Researcher: The target is nucleoside 2-deoxyribosyltransferase from the thioautotrophic gill symbiont of Bathymodiolus thermophilus.

Target sequence: MFKNNIYLSSGMFNADTNLYNACLAKYLESKKHRCYLPQRDGLSVAKLNSYLQKHYPKIANEVSCYIPYYFDLGCGMRDAIAVVANMDDPVDIGMTVEVSYASIVNLPVVGVRTDIKSPFGNVNDLISINPFPVMQCDVYLATQPFNGEYKDIMHHLDNIFDTIEASVDQLIKIKSNNMTHSKNPVIINILKASEILFDGIKDIHTEAAIEKVVKRYLAHKEFFDSIVPKAIPEL

Starting nanobody, numbered sequentially along the chain: QVQLVESGGGLVQAGGSLRLSCAASGSTFPISLMGWYRQAPGKQRELVAAITRRGLTGYADSVKGRFTLSRDNAKNTVYLQMNSLKPEDTAVYYCNVLGYEQYWGQGTQVTVSS

The predicted pose of the binder on its target:
Amino acid sequence: MFKNNIYLSSGMFNADTNLYNACLAKYLESKKHRCYLPQRDGLSVAKLNSYLQKHYPKIANEVSCYIPYYFDLGCGMRDAIAVVANMDDPVDIGMTVEVSYASIVNLPVVGVRTDIKSPFGNVNDLISINPFPVMQCDVYLATQPFNGEYKDIMHHLDNIFDTIEASVDQLIKIKSNNMTHSKNPVIINILKASEILFDGIKDIHTEAAIEKVVKRYLAHKEFFDSIVPKAIPEL
Amino acid sequence: QVQLVESGGGLVQAGGSLRLSCAASGSTFPISLMGWYRQAPGKQRELVAAITRRGLTGYADSVKGRFTLSRDNAKNTVYLQMNSLKPEDTAVYYCNVLGYEQYWGQGTQVTVSS
Repeated sequence: MFKNNIYLSSGMFNADTNLYNACLAKYLESKKHRCYLPQRDGLSVAKLNSYLQKHYPKIANEVSCYIPYYFDLGCGMRDAIAVVANMDDPVDIGMTVEVSYASIVNLPVVGVRTDIKSPFGNVNDLISINPFPVMQCDVYLATQPFNGEYKDIMHHLDNIFDTIEASVDQLIKIKSNNMTHSKNPVIINILKASEILFDGIKDIHTEAAIEKVVKRYLAHKEFFDSIVPKAIPEL
Repeated sequence: QVQLVESGGGLVQAGGSLRLSCAASGSTFPISLMGWYRQAPGKQRELVAAITRRGLTGYADSVKGRFTLSRDNAKNTVYLQMNSLKPEDTAVYYCNVLGYEQYWGQGTQVTVSS
């Protein structure tokens, strides 16, 4: 479904982040890169939940989150060449998981900070920056504050994007995604889950595709029950 | 303010060797990647080699086995050893440093005569 793509890892729950992500994807695609952008290319949680609420209301809310998890990791990241992660506050929990898996499977990671929480652009100011996602990066870009007229701001944004592209182009010569060759049971189960759910589906955005994915999940419920963590028993 | 000082370019006959160096100085922030690009007349600038802080290297297919990139982190200096040079290697070579943004050297000419 996705091959040789840059996985754009970020929060997508506010207008400024959504706009930034769309601009970055457009920039990279204008340079002939392929992007996986979860807000554009990912499985619609809303469409999935609507189908599940209508037909399987008891499991709808949980399954609505589990299925997109396997789509992002097992389809979006599976054959990616790099991850580019927006690490601005508030730090997205999904992004931190994605960069951690990428790091483990030797998938190049470019982390980017554009917010003013580091007003001097000093990456050594660990008090103002949560180090956990940063430690997953092969390249970490904590950009300088940028001010000025609209044209100056847009020029600065282009420079950030150009630096991101250069980082990807260099890193893919150094290391490559080993996700499909991983012996880690968690990765193996993600790939197996995504194959069960999404094999042969060309357009994940159709109602027919959503119905098919849900039916595949239910037909393999014993497998999915075995890989989803269970609550700790009450003592 | 990162400043890049490049050296080692020049004229050499085919089959010969050159060693380029690039020293980064200025404000201290972690430099994640260092490397070299080249641009021949009438062609686009292309990546030649890059090296991470930990010393992992990557090369363009056209230079693999002939060029070796190394890094001295104490001096923030990268070295490109170019062996078995070909006329096709003739270009301006640019040092590239990735820290909190992208920095470029002014370029050094490498000319390989046949």

All structures and outcomes here are computed predictions, untested by experiment.

The first round makes Gly58→Ser/Leu98→Asp in the binder. Does it weaken or strengthen binding?

Modeller: Gly58, in CDR2, grazes target Lys173 and Ile174, while Leu98, in CDR3, rests against target Ala166 and Ser167. Predicted binding weakens sharply, and no reliable bound arrangement emerges. Burying a charge against those small helix residues could be costly, but either mutation may be responsible.

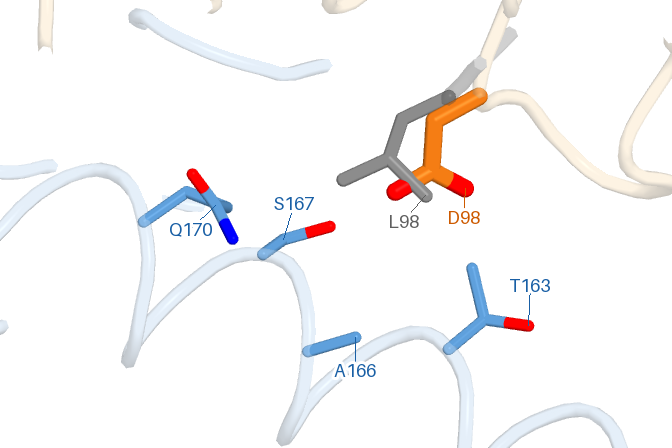
Binder Leu98→Asp near target Ala166, Ser167 and Gln170, with the old side chain gray, the new one orange and target residues blue. Dashes in these pictures mark polar contacts in a single prediction; the discussion ignores those that don't recur across predictions.

Researcher: Does Leu98→Glu/Glu101→Arg reduce binding?

Modeller: Leu98 has that same helix contact, and Glu101, also in CDR3, brushes target Gln144 and Thr163. Yes, predicted binding falls steeply, leaving the binder's placement uncertain. Again an acid replaces a hydrophobic contact, though the charge reversal at 101 may contribute.

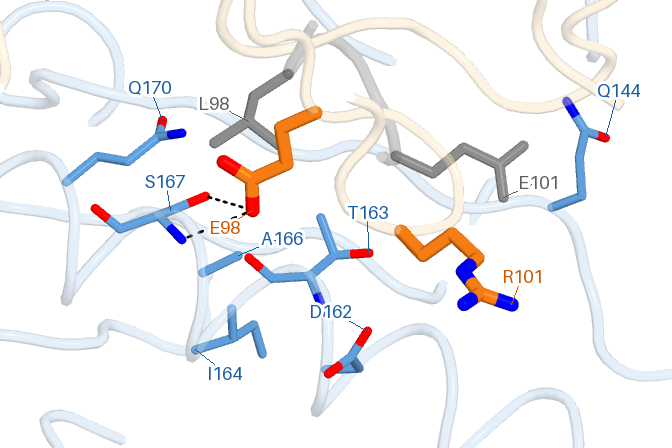
Binder Leu98→Glu/Glu101→Arg with target Gln144, Thr163, Ala166 and Ser167.

Researcher: Does Glu101→Thr improve recognition of the target?

Modeller: The glutamate only skims target Gln144 and Thr163. No, predicted recognition is essentially unaffected, so the starting sequence remains the working design. Threonine lightly meets target Asn159 and Thr163, suggesting a peripheral position that needs no negative charge.

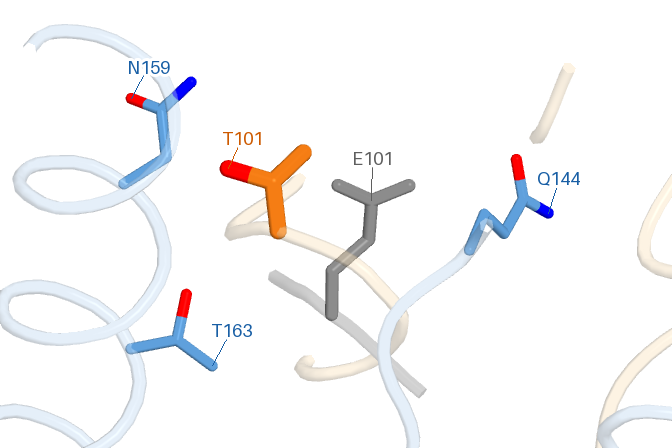
Binder Glu101→Thr with target Gln144, Asn159 and Thr163.

Researcher: Does Gly99→Phe/Gln102→Ser weaken or strengthen binding?

Modeller: In CDR3, Gly99 grazes target Leu141, and Gln102 hydrogen-bonds to target Asp162. Modelled binding weakens greatly, with no dependable complex. Serine may be too short for that bond, or phenylalanine may crowd the loop.

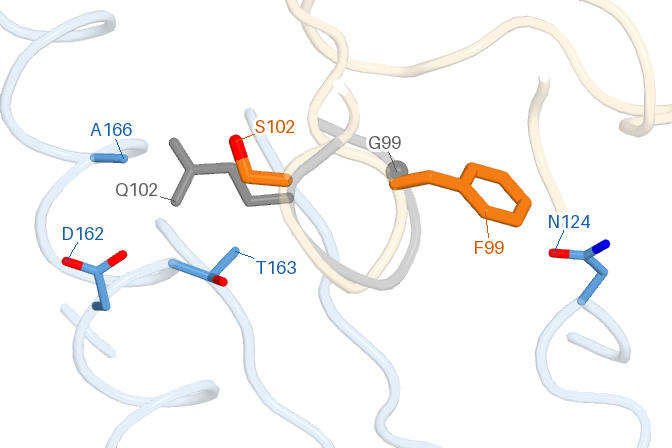
Binder Gly99→Phe/Gln102→Ser with target Asn124, Asp162, Thr163 and Ala166.

Researcher: Does Gly58→Val alone reduce binding?

Modeller: The glycine just reaches target Lys173 and Ile174. Yes, predicted binding drops heavily, and the binder has no clear placement. There may be little room for a side chain here, or the backbone may need glycine's flexibility.

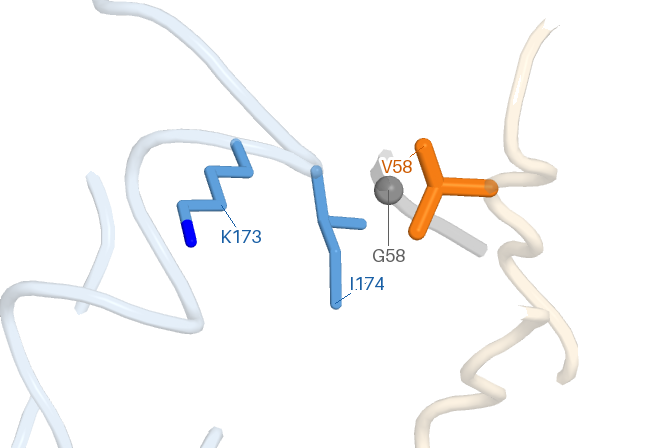
Binder Gly58→Val beside target Lys173 and Ile174.

Researcher: Does Ile51→Tyr confer better recognition?

Modeller: Ile51, in CDR2, has a glancing contact with target Ile174. No, predicted recognition worsens. Tyrosine makes no lasting target contact. This position usually points into the nanobody's core, so a large ring might distort the loop.

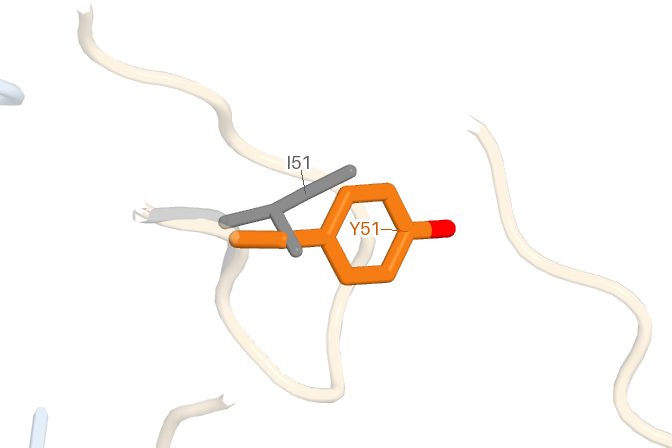
Binder Ile51→Tyr, with no target residue close enough to draw.

Researcher: Is binding weaker or stronger with Gly58→Asp/Gln102→Arg?

Modeller: Gly58 borders target Lys173 and Ile174, and Gln102 bonds to target Asp162. It is predicted to be much weaker. Arginine could in principle pair with that aspartate, but no trustworthy complex supports this, and losing the glycine might alone explain the decline.

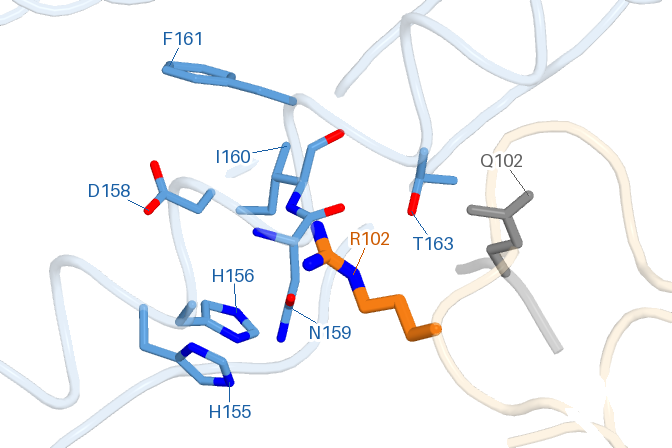
Binder Gln102→Arg, laid onto the earlier design's pose, near target His155, Asp158, Asn159 and Thr163.

Researcher: Does Gly58→Glu/Leu98→Ile reduce binding?

Modeller: Gly58 skims target Lys173 and Ile174, and Leu98 lies against target Ala166 and Ser167. Yes, computed binding falls a long way, with the docking unresolved. Isoleucine stays hydrophobic, so position 58 is the likelier cause, although altered branching at 98 could matter.

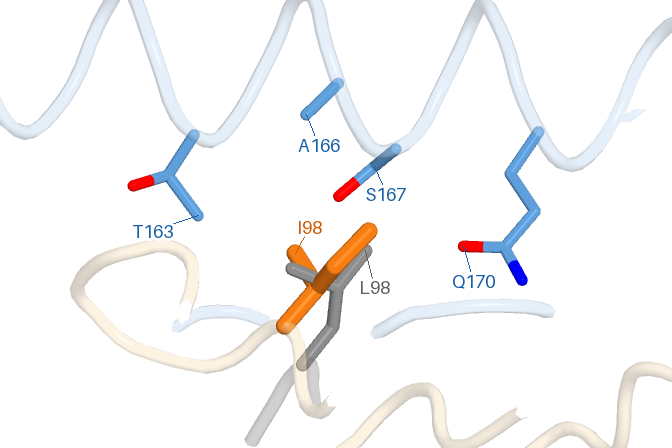
Binder Leu98→Ile with target Thr163, Ala166, Ser167 and Gln170.

Researcher: Does Gly58→Trp improve recognition?

Modeller: This replaces the same slight contact with target Lys173 and Ile174. No, predicted recognition is far worse, without a convincing bound position. Both valine and tryptophan fail alone, suggesting that glycine's size or flexibility matters more than added hydrophobic surface.

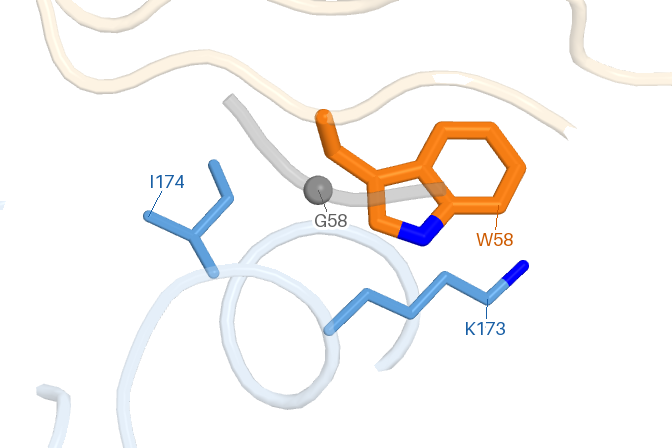
Binder Gly58→Trp beside target Lys173 and Ile174.

Researcher: Does Asn96→Gln weaken or strengthen binding?

Modeller: Asn96, at the base of CDR3, hydrogen-bonds to target Gln170. Predicted binding weakens severely, and the complex becomes uncertain. Glutamine carries the same amide one carbon farther out, so this site probably demands a precise reach.

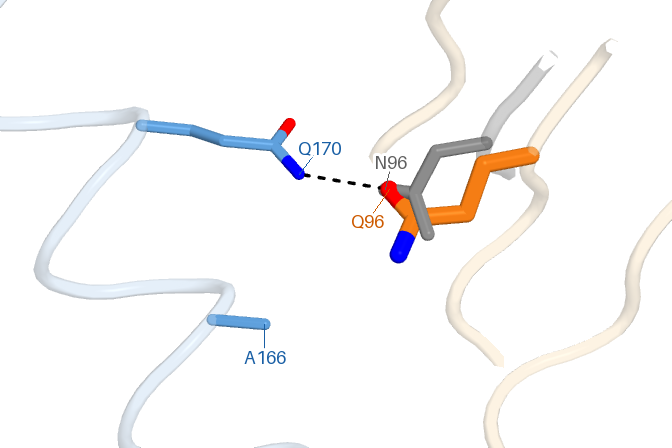
Binder Asn96→Gln with target Ala166 and Gln170.

Researcher: Does Leu56→Glu reduce binding?

Modeller: Leu56, in CDR2, brushes target Ile174. No, predicted binding increases, and this becomes the working design. Glu56 sits near target Asp138, a like charge, so the contacts don't explain the gain.

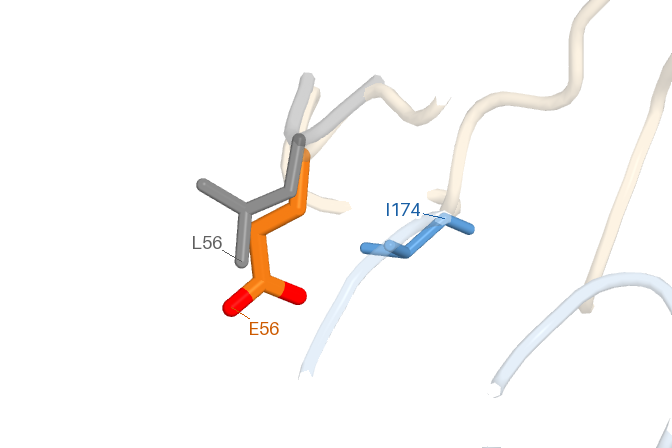
Binder Leu56→Glu near target Ile174.

Researcher: With Glu56 carried forward, does Asn96→Ile improve recognition?

Modeller: Asn96 still bonds to target Gln170. No, modelled recognition worsens greatly. Isoleucine only grazes that glutamine, and binder Tyr37 loses its hydrogen bond to it too. With the glutamine result, this suggests a polar network needing both asparagine's length and its amide.

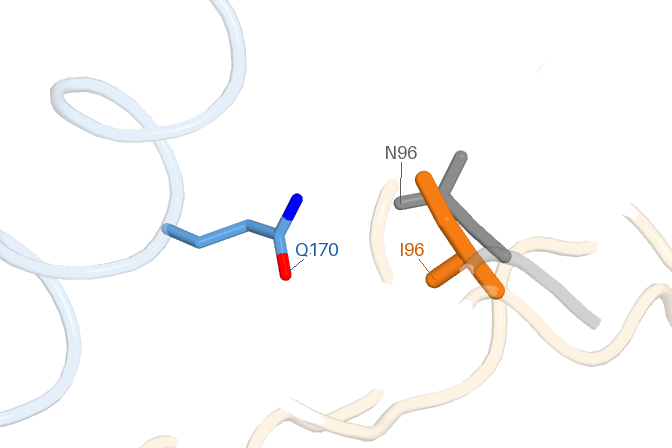
Binder Asn96→Ile beside target Gln170.

Researcher: Does Glu101→Asn weaken or strengthen binding?

Modeller: Glu101 now just reaches target Thr163. Neither; predicted binding is about steady, and the working design keeps Glu101. Asparagine retains that light contact, while binder Gln102 stops leaning on target Ala166, apparently at little cost.

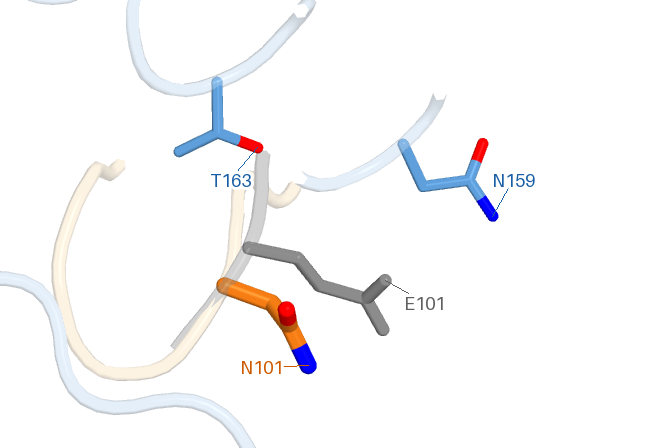
Binder Glu101→Asn with target Asn159 and Thr163.

Researcher: Does Ile51→Tyr/Glu56→Val reduce binding?

Modeller: Ile51 skims target Ile174, and Glu56 lies near target Asp138. Yes, predicted binding drops sharply, with no reliable placement. This round repeats an unfavorable mutation and removes a favorable residue, so both may contribute.

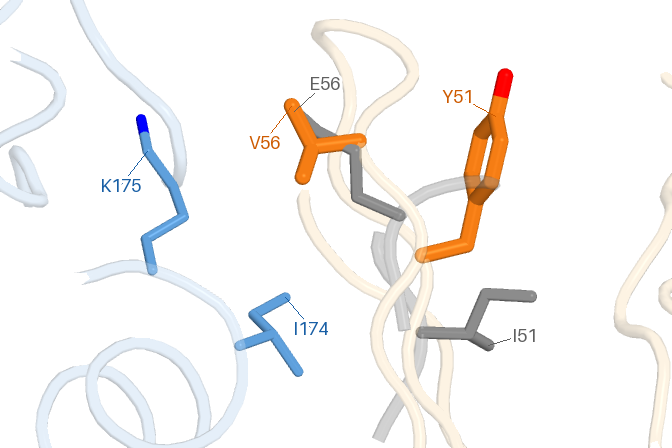
Binder Ile51→Tyr/Glu56→Val with target Ile174 and Lys175.

Researcher: Does Gly99→Leu/Tyr100→Leu confer better recognition?

Modeller: These CDR3 residues meet a target strand, Gly99 grazing its Leu141 and Tyr100 resting on its Ala142. Yes, predicted recognition improves, and both mutations join Glu56 in the working design. Leu99 brushes target Leu141 and Thr163, while Leu100 settles against target Thr143. The leucines may fit better where strand meets helix, but neither can be credited separately.

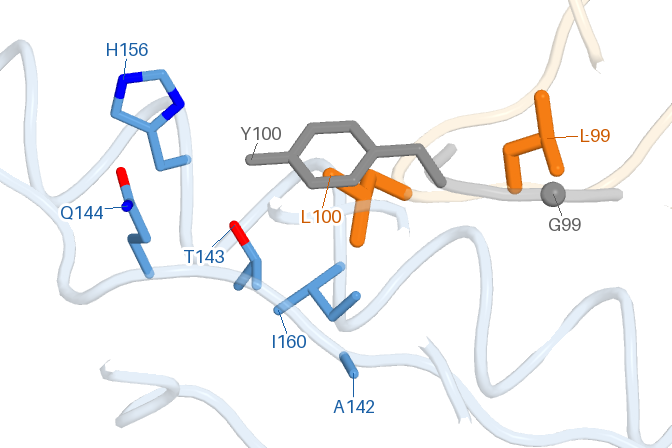
Binder Gly99→Leu/Tyr100→Leu with target Ala142, Thr143, Gln144, His156 and Ile160.

Researcher: On that background, does Ile51→Tyr weaken or strengthen binding?

Modeller: Ile51 still lightly contacts target Ile174. Predicted binding weakens greatly. Tyrosine keeps that contact, binder Ala50 gains packing against the same residue, and binder Arg54 hydrogen-bonds to the backbone of target Cys137. However, binder Ser32 loses its packing against target Val139. The new contacts may reflect a shifted, poorer fit.

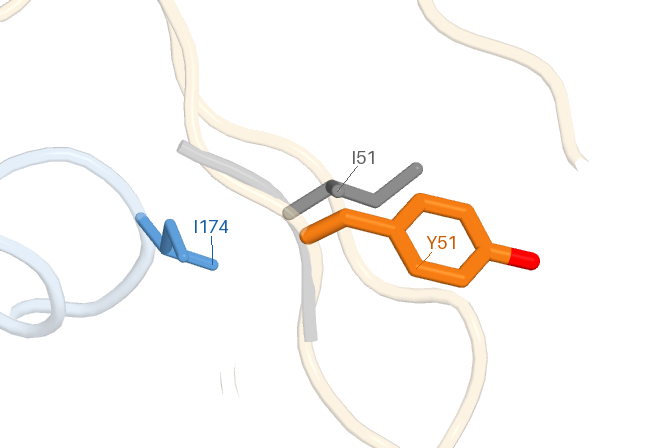
Binder Ile51→Tyr near target Ile174.

Researcher: Does Glu56→Asn/Glu101→Ser reduce binding?

Modeller: Glu56 neighbors target Asp138, and Glu101 grazes target Asn159 and Thr163. Yes, predicted binding falls steeply, leaving no credible bound arrangement. Position 101 tolerates threonine and asparagine, which points toward the loss of Glu56, but this round doesn't isolate it.

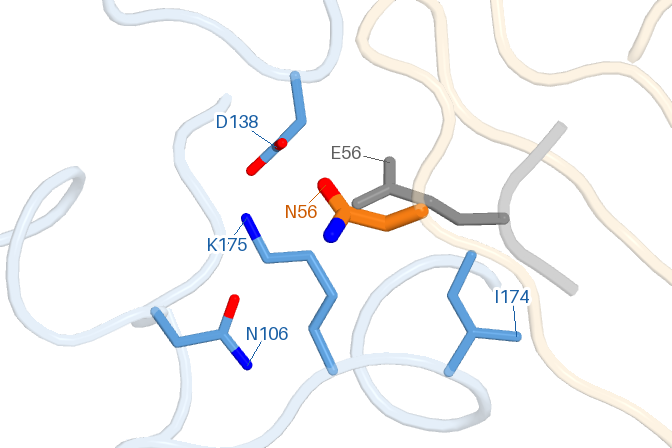
Binder Glu56→Asn with target Asn106, Asp138, Ile174 and Lys175.

Researcher: Which design comes out best overall?

Modeller: The one carrying Leu56→Glu/Gly99→Leu/Tyr100→Leu. It is predicted to bind far better than the start, with moderate confidence in its modelled interface.

Its sequence is: QVQLVESGGGLVQAGGSLRLSCAASGSTFPISLMGWYRQAPGKQRELVAAITRRGETGYADSVKGRFTLSRDNAKNTVYLQMNSLKPEDTAVYYCNVLLLEQYWGQGTQVTVSS

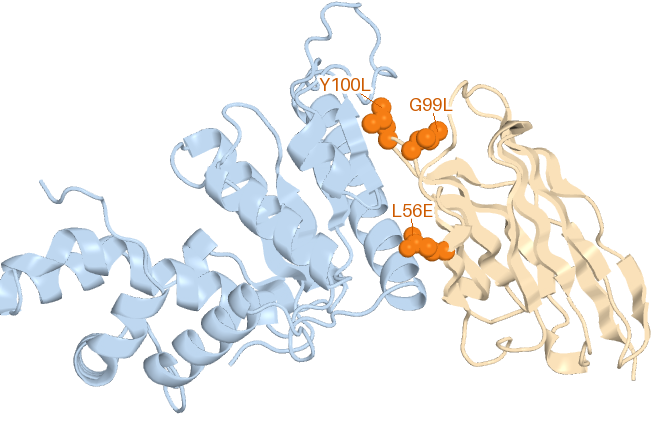
The whole final complex, with the target pale blue, the binder pale orange and side chains that differ from the start as orange spheres.

Researcher: What does this target want from a binder?

Modeller: The predictions favor a close fit around Gln170 on the target's helix. Binder Tyr37 and Asn96 hydrogen-bond to it, while binder Leu33, Leu47 and Ala50 surround it with nonpolar surface. Of these, only Asn96 is varied, and it appears to need its short amide.

Along that helix, binder Leu98 covers target Ala166 and Ser167, and binder Gln102 bonds to target Asp162 and makes a backbone hydrogen bond with target Thr163. Keeping both is prudent, although neither is changed alone. Binder Thr52 meets target Ile174. On the neighboring strand, binder Ser32 and Leu33 rest against target Val139, and leucines at binder positions 99 and 100 are favored as a pair, the latter against target Thr143.

Elsewhere in the binder, the predictions favor glutamate at 56, for reasons the contacts leave open, and accept glutamate, threonine or asparagine at 101. They argue against replacing Gly58, putting tyrosine at 51, lengthening or removing the amide at 96 and, less certainly, placing an acid at 98. Gly58 and Ile51 hardly contact the target, so a light contact is no guarantee that a position is free to change.